Interviewer: The binder covers a patch of strands and neighbouring loops on translation initiation factor IF-1 from Mycoplasmatota. The target's sequence is: MDNQNKILLGGIVRKIQGGGVVMVELENNTTIACHVSGKMKKYNVHVILGDKVDVEISPYDLTKGRIIKRYIEKPPVSE

The starting design, a helical minibinder of 74 residues, is: SIFDEIDRLFEQGDLPNLIRVIRRELKKKGRKAEELERLFDHFFRNYDRNKSKKVRIVIFVILREINKKLEALQ

In silico complex, binder last:
Amino acid sequence: MDNQNKILLGGIVRKIQGGGVVMVELENNTTIACHVSGKMKKYNVHVILGDKVDVEISPYDLTKGRIIKRYIEKPPVSE
Amino acid sequence: SIFDEIDRLFEQGDLPNLIRVIRRELKKKGRKAEELERLFDHFFRNYDRNKSKKVRIVIFVILREINKKLEALQ
């Protein structure tokens, strides 16, 4: 069973629904339900509304995604 | 032809194999940019016509992967 068939898309967190469900708007303007990956949970990496994320999707189940990376938002300009 | 195989997979809704077939084609050596441009155009036409979220996600990913290969050939 090989992970090479997985789809990777960027997206933006649009809603935190509770129960571990995070709604992410993908780069193609499609919104899907996602969960934070187990690795991110293990390292206490949390996502918040508006975060830029990478989402891994199995082509065998395109109804959901797994957030595998969170991009750190820079603070407002501190020149 | 590869276009016949793509059309068959698309009509069957076999999205996992569609991705597999395209990724295999992009790994082949000696591909000319013209061939990849035709492949891109084929999927682009289907993207405009399709309303299924699942199909649009797959087509978007395929188009991005073809474009990356085209950029690498420049």
């Amino acid at each position: 069973m090989d992970n090479q068939n997985k789809i990777l898309l960027g997206g933006i967190v649009r809603k935190i629904q509770g129960g571990g469900v995070v709604m992410v708007e993908l780069e193609n303007n499609t919104t899907i339900a996602c969960h934070v990956s187990g690795k991110m949970k293990k390292y206490n990496v949390h996502v918040i509304l508006g975060d830029k994320v990478d989402v891994e999707i199995s082509p065998y189940d395109l109804t959901k995604g797994r957030i595998i990376k969170r991009y750190i938002e820079k603070p407002p300009v501190s020149e | 032809s590869i276009f016949d195989e793509i059309d068959r997979l698309f009509e069957q809704g076999d999205l996992p194999n569609l991705i597999r077939v395209i990724r295999r084609e992009l790994k082949k050596k000696g591909r000319k940019a013209e061939e990849l441009e035709r492949l891109f155009d084929h999927f682009f036409r289907n993207y405009d016509r399709n309303k299924s979220k699942k199909v649009r996600i797959v087509i978007f990913v395929i188009l991005r992967e073809i474009n990356k290969k085209l950029e690498a050939l420049q």

How do the surfaces meet?

Designer: The target's strands present Ile7, Leu9, Leu26 and Thr30, and its loops add Glu27, Asn28, Pro59, Tyr60 and Leu62. The binder's helix 4 lies across the strands, while helix 2 sits by Ile7, Pro59 and Tyr60. All structures and binding effects here are computed rather than measured.

Interviewer: Is the I19M variant worth pursuing for binding?

Designer: No, it is predicted to bind worse than the starting design, which remains the running best. Ile19, on binder helix 2, rests against the target's Ile7 and Pro59. With methionine the binder cannot be placed reliably, so any explanation is tentative, but a longer, more flexible side chain may sit poorly there.

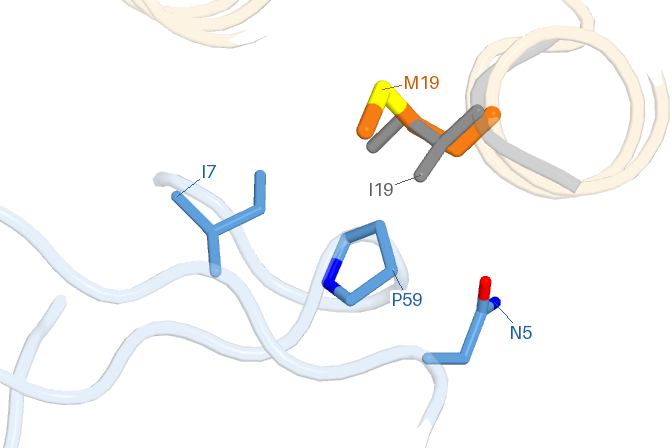
I19M overlaid on the earlier pose near target Asn5, Ile7 and Pro59, with the old side chain gray, the new one orange and target residues blue. These views use one predicted model apiece and draw its polar contacts as dashes; only those that persist from model to model count as bonds in the text.

Interviewer: With K54P, is binding tightened or loosened?

Designer: Tightened, by the look of the prediction, and K54P is carried forward. Lysine and proline at this helix 4 position both touch the target's Leu62, so the contacts don't explain the gain. Proline is often comfortable early in a helix, and it may steady the backbone while offering the leucine a compact, nonpolar ring.

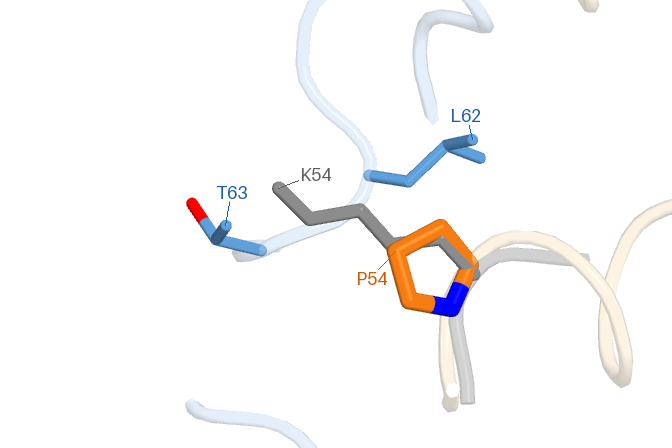
K54P beside target Leu62 and Thr63.

Interviewer: Suppose R23Q/I57V is introduced. What happens to binding?

Designer: It is expected to weaken greatly. The binder's Arg23, on helix 2, hydrogen-bonds to the backbone of target Gln4 and Lys6, while its Ile57, on helix 4, leans on target Leu26. The variant has no dependable pose. Both replacements are shorter and may fall short of their partners, though their effects can't be separated.

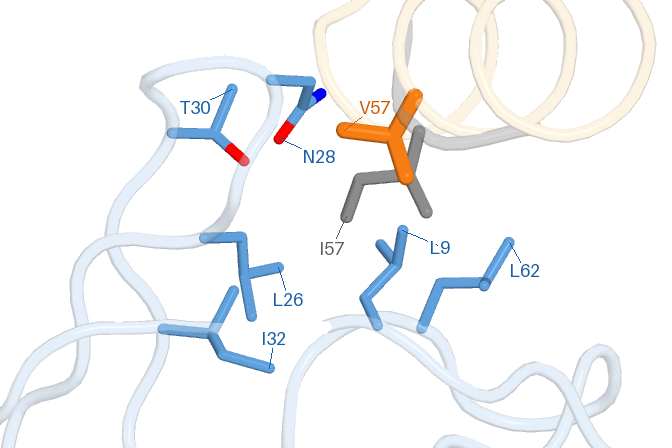
I57V overlaid on the earlier pose, among target Leu9, Leu26, Asn28, Thr30, Ile32 and Leu62.

Interviewer: Would R56P bind any differently from the running best?

Designer: Yes, far more weakly, according to the prediction. The binder's Arg56 only grazes target Asn28 and Thr30, yet with proline no clear binding arrangement emerges. Such light contact hardly accounts for that. More likely, proline this far into helix 4 disrupts the backbone hydrogen bonding that holds neighbouring interface residues in place.

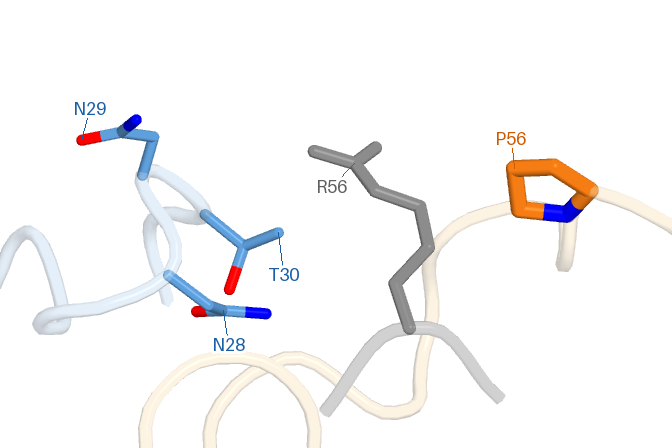
R56P overlaid on the earlier pose, near target Asn28, Asn29 and Thr30.

Interviewer: What's the effect of V58I/F60N on binding?

Designer: Negative, and the predicted loss is large. On binder helix 4, Val58 meets target Leu62, and Phe60 spreads over target Leu9, Glu27 and Asn28. The variant's placement is uncertain. Trading a broad aromatic ring for a small amide plausibly removes useful packing, but the extra bulk of isoleucine could also contribute.

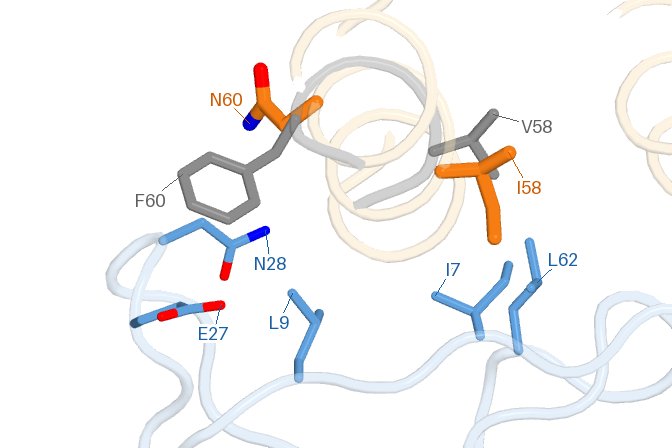
V58I/F60N with target Ile7, Leu9, Glu27, Asn28 and Leu62.

Interviewer: Does the I19L variant retain less affinity than the running best?

Designer: No, it is predicted to hold more, so I19L joins K54P. The binder's Leu19 keeps the contacts with target Ile7 and Pro59 and also reaches Asn5, while binder Ile57 now touches Ile7 too. Since methionine fares worse here, the benefit probably comes from shape: leucine branches farther from the backbone than isoleucine and may settle more snugly.

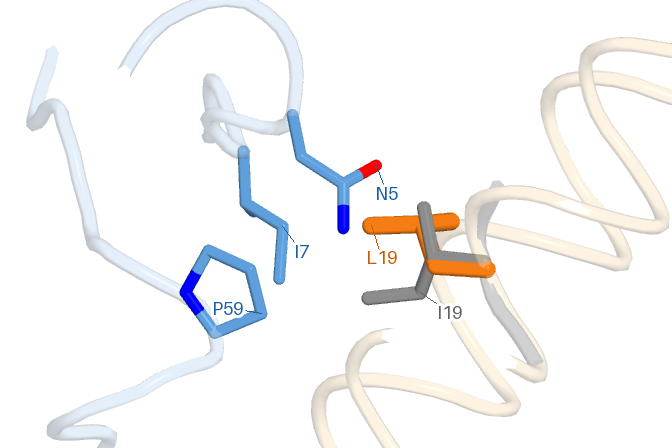
I19L beside target Asn5, Ile7 and Pro59.

Interviewer: Is the same swap on helix 4, I57L, worth pursuing?

Designer: No, its modelled binding is worse. The binder's Ile57 sits against target Ile7 and Leu26, whereas leucine meets Leu9 instead. Binder Lys53 also loses its contact with target Thr30 and its hydrogen bond to the Thr31 backbone. Moving the branch point seems to redirect the side chain and disturb the fit nearby.

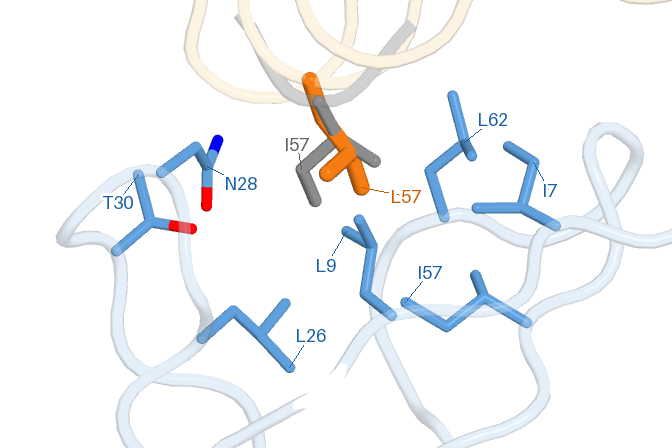
The binder's I57L among target residues including Ile7, Leu9, Leu26 and Thr30.

Interviewer: Does E34S/R64Q tighten or loosen binding?

Designer: It loosens it considerably, going by the prediction. Binder position 34, on helix 3, has no lasting target contact with either residue. Arg64, on helix 4, forms a salt bridge with target Glu27 and a hydrogen bond to the Leu8 backbone. Glutamine hydrogen-bonds to Glu27 but gives up the charge pairing and the backbone bond. That is the likelier cause, although E34S could also unsettle its helix.

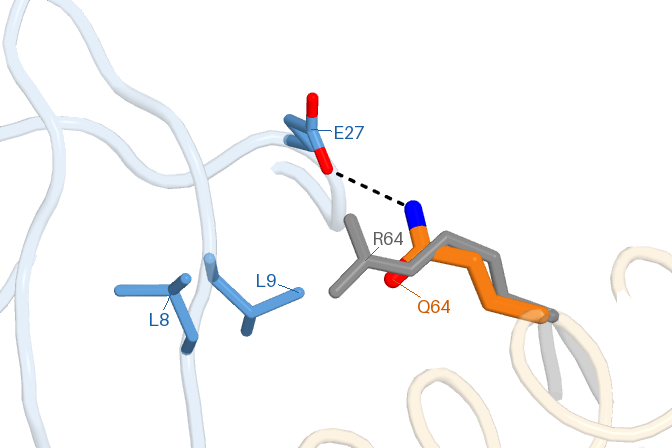
R64Q beside target Leu8, Leu9 and Glu27.

Interviewer: Suppose the binder takes on K29R/V58M. What follows?

Designer: Predicted binding weakens sharply. Binder position 29 lies in a loop and engages the target neither before nor after. Met58 touches target Leu62 just as valine does, but binder Ile57 loses its contact with target Ile7. The longer methionine may nudge helix 4 out of its fit, though the pair leaves that unproven.

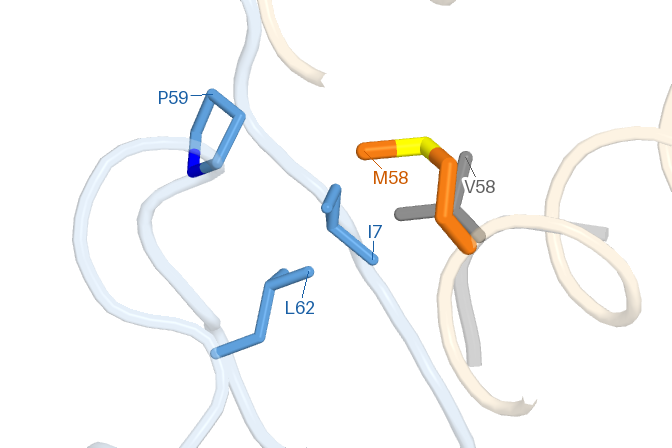
V58M with target Ile7, Pro59 and Leu62.

Interviewer: Would L63M/N67R bind any differently from the running best?

Designer: Yes, more strongly in the prediction, and both mutations are carried forward with I19L and K54P. Both positions are on binder helix 4, and neither keeps steady contact with the target, before or after. The contacts therefore don't explain the improvement, and neither mutation can be credited alone.

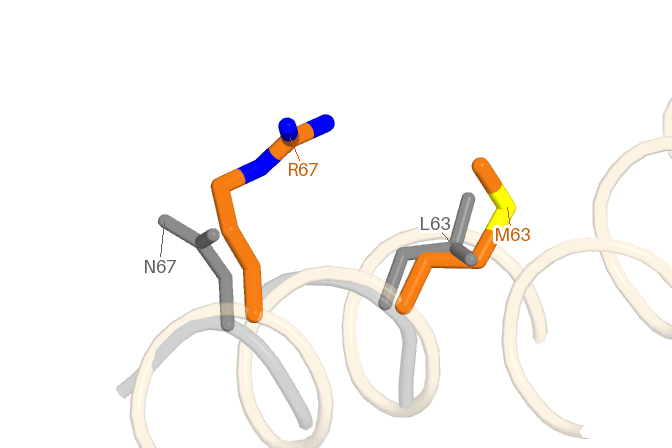
L63M/N67R on the binder, with no target residue near enough to be drawn.

Interviewer: What's the effect of I57L on this updated binder?

Designer: Negative again, as computed. The binder's Ile57 here rests on target Leu26, and leucine once more exchanges that partner for Leu9. This time the Lys53 contacts aren't lost, which suggests that the redirected side chain is itself the trouble.

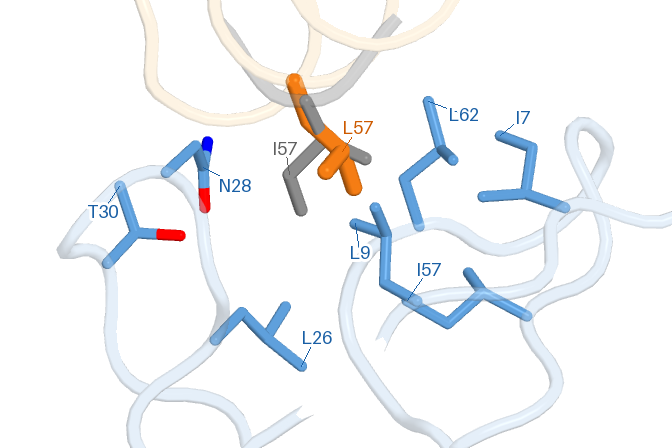
I57L in the updated binder, among target residues including Ile7, Leu9 and Leu26.

Interviewer: Does K53Y retain less affinity than the running best?

Designer: Yes, it is predicted to retain far less. Lys53, on binder helix 4, lies along target Thr30 and hydrogen-bonds to the Thr31 backbone. Tyrosine keeps Thr30 and adds Ile32, but drops the hydrogen bond. Elsewhere, binder Ile57 gains target Thr30, while binder Leu15 loses target Leu62. The added packing apparently cannot make up for a lost polar anchor and a shifted fit.

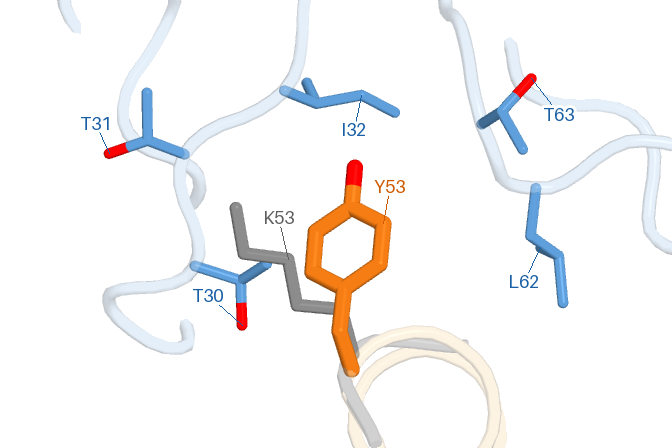
K53Y with target Thr30, Thr31, Ile32, Leu62 and Thr63.

Interviewer: Is the F60Y/R64Y variant worth pursuing?

Designer: No, it is expected to bind worse. The binder's Tyr60 covers target Leu9, Glu27 and Asn28 as phenylalanine does. Tyr64, however, makes no sustained contact, so the salt bridge to target Glu27 and the bond to the Leu8 backbone disappear. This again suggests that arginine's charge and reach matter, without clearing F60Y.

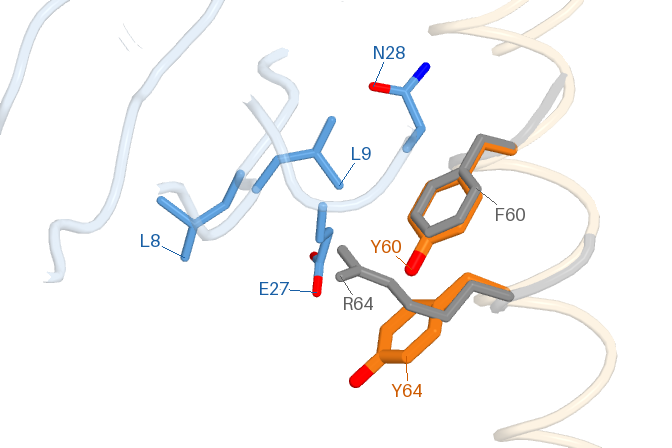
F60Y/R64Y beside target Leu8, Leu9, Glu27 and Asn28.

Interviewer: With R56V, is binding tightened or loosened?

Designer: Loosened, judging by the prediction. In the running best, binder Arg56 now rests against target Thr30, while valine only brushes Asn28 and Thr30. Valine is shorter and less suited to a helix, so it may cost both reach and helix stability, a milder version of proline's likely problem.

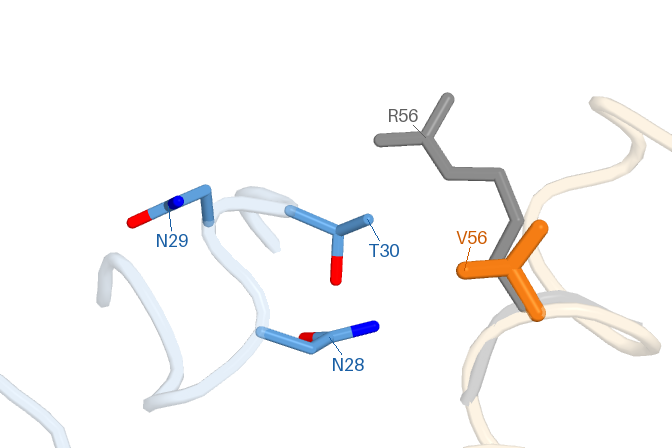
R56V near target Asn28, Asn29 and Thr30.

Interviewer: Suppose E37R/I57D goes in. What happens to binding?

Designer: A steep drop is predicted. Glu37, on binder helix 3, has no regular contact with the target, whereas binder Ile57 meets target Leu26. The variant finds no convincing pose. Burying aspartate's charge against a nonpolar surface is a plausible cause, although the charge reversal at position 37 may add to it.

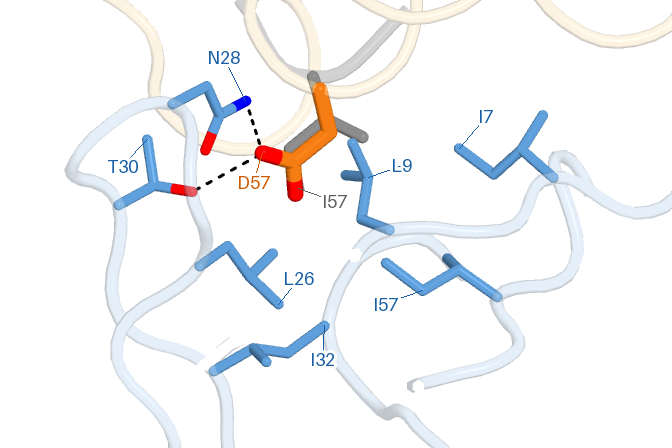
The binder's I57D among target residues including Ile7, Leu9, Leu26 and Ile32.

Interviewer: Would L19Y bind any differently from the running best?

Designer: Yes, much more weakly, as modelled. Tyrosine touches target Asn5 and Ile7, as the binder's Leu19 now does. However, the hydrogen bond from binder Pro16's backbone to target Asn5 is lost, as is the one from binder Arg23 to the target's Lys6 backbone. The large ring may push this stretch of the target away from helix 2.

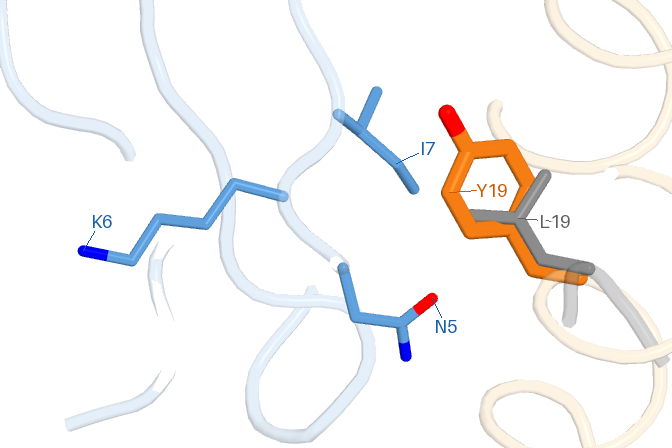
L19Y beside target Asn5, Lys6 and Ile7.

Interviewer: What does P16Y do to binding?

Designer: The predicted effect is negative, strongly so. Pro16, on binder helix 2, nestles against target Pro59 and Tyr60, and its backbone hydrogen-bonds to Asn5. Tyrosine keeps all of that, adding packing against Asn5 and a hydrogen bond to Tyr60, so the contacts don't account for the loss. Proline's rigidity may help shape the beginning of the helix.

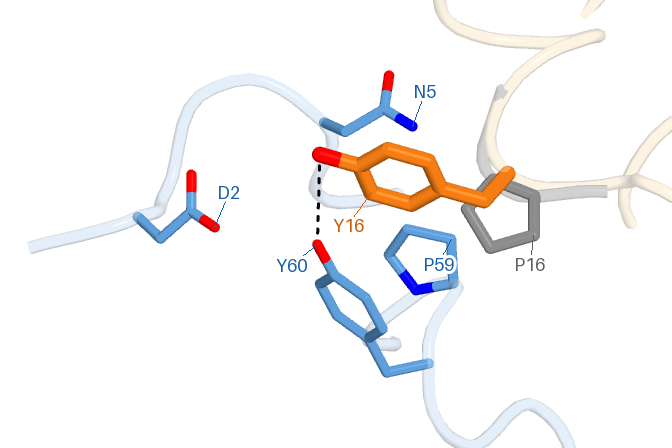
P16Y with target Asp2, Asn5, Pro59 and Tyr60.

Interviewer: Does F60R retain less affinity than the running best?

Designer: Yes, its predicted affinity is far lower. The binder's Phe60 covers target Leu9, Glu27 and Asn28, and with arginine the complex has no trustworthy arrangement. A positive charge near Glu27 might look attractive, but this lone mutation suggests that a flat, nonpolar ring over Leu9 matters more.

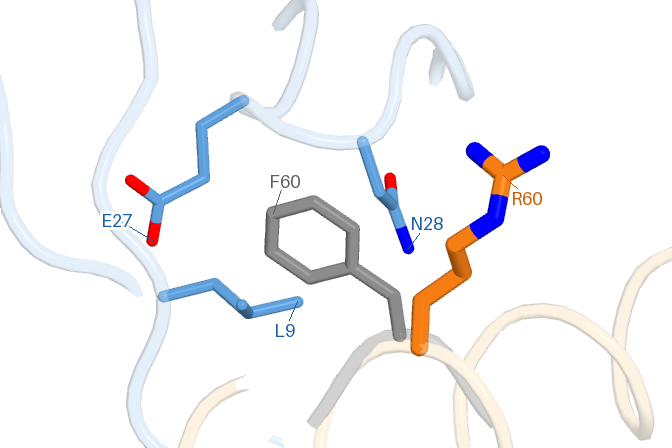
F60R beside target Leu9, Glu27 and Asn28.

Interviewer: Is E11K/P54T worth pursuing for binding?

Designer: No, it is computed to bind worse. Binder position 11, on helix 1, has no persistent target contact either way. Thr54 meets target Leu62 as proline does, and binder Ile57 gains target Thr30, so no lost contact explains the result. It fits the idea that proline steadies helix 4, though E11K may contribute.

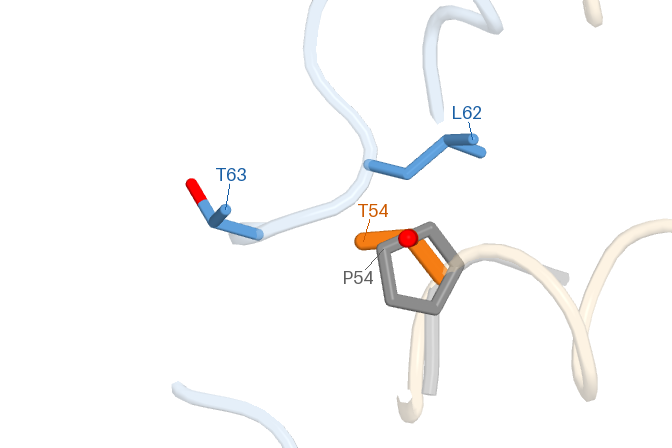
P54T beside target Leu62 and Thr63.

Interviewer: Which design comes out best overall?

Designer: The one carrying I19L/K54P/L63M/N67R, which is predicted to bind far better than the start and has a confidently modelled interface. Its sequence is: SIFDEIDRLFEQGDLPNLLRVIRRELKKKGRKAEELERLFDHFFRNYDRNKSKPVRIVIFVIMREIRKKLEALQ

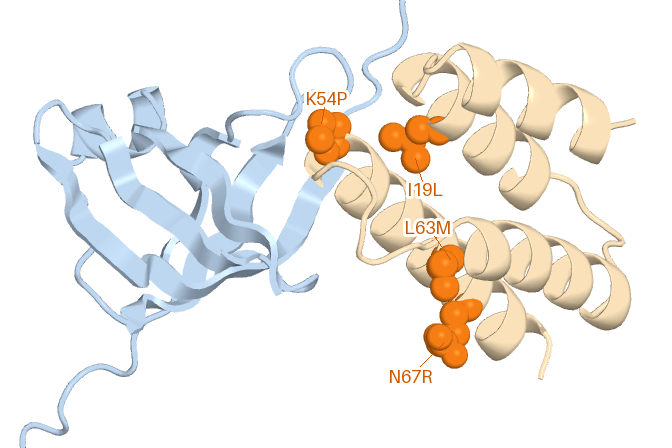
The final complex, with the target pale blue, the binder pale orange and the I19L/K54P/L63M/N67R side chains as orange spheres.

Interviewer: What does this target want from a binder?

Designer: The predictions favor a closely fitted nonpolar centre. On binder helix 4, that means Ile57 against target Leu26, Val58 against Leu62, an aromatic Phe60 over Leu9, and Val61, which is never varied, against Ile7 and Leu9. On helix 2, they favor leucine at position 19, beside target Asn5 and Ile7. Proline is preferred at binder positions 16 and 54, where it meets the target's loops.

Around that centre, they favor long, positively charged binder side chains: Arg64 for target Glu27 and the Leu8 backbone, Lys53 for the Thr31 backbone, Arg23 for the Lys6 backbone, and Arg56 against Thr30. Binder Arg20, also never varied, hydrogen-bonds to target Tyr60. The binder's Met63 and Arg67 are favored as a pair, for reasons the contacts leave open.

The predictions argue against tyrosine at binder positions 16, 19 and 53, methionine at 19, proline or valine at 56, leucine at 57 and arginine at 60. On the weaker evidence of paired mutations, they also discourage shortening Arg23, shrinking or charging Ile57, enlarging Val58 and replacing Arg64 with a neutral residue.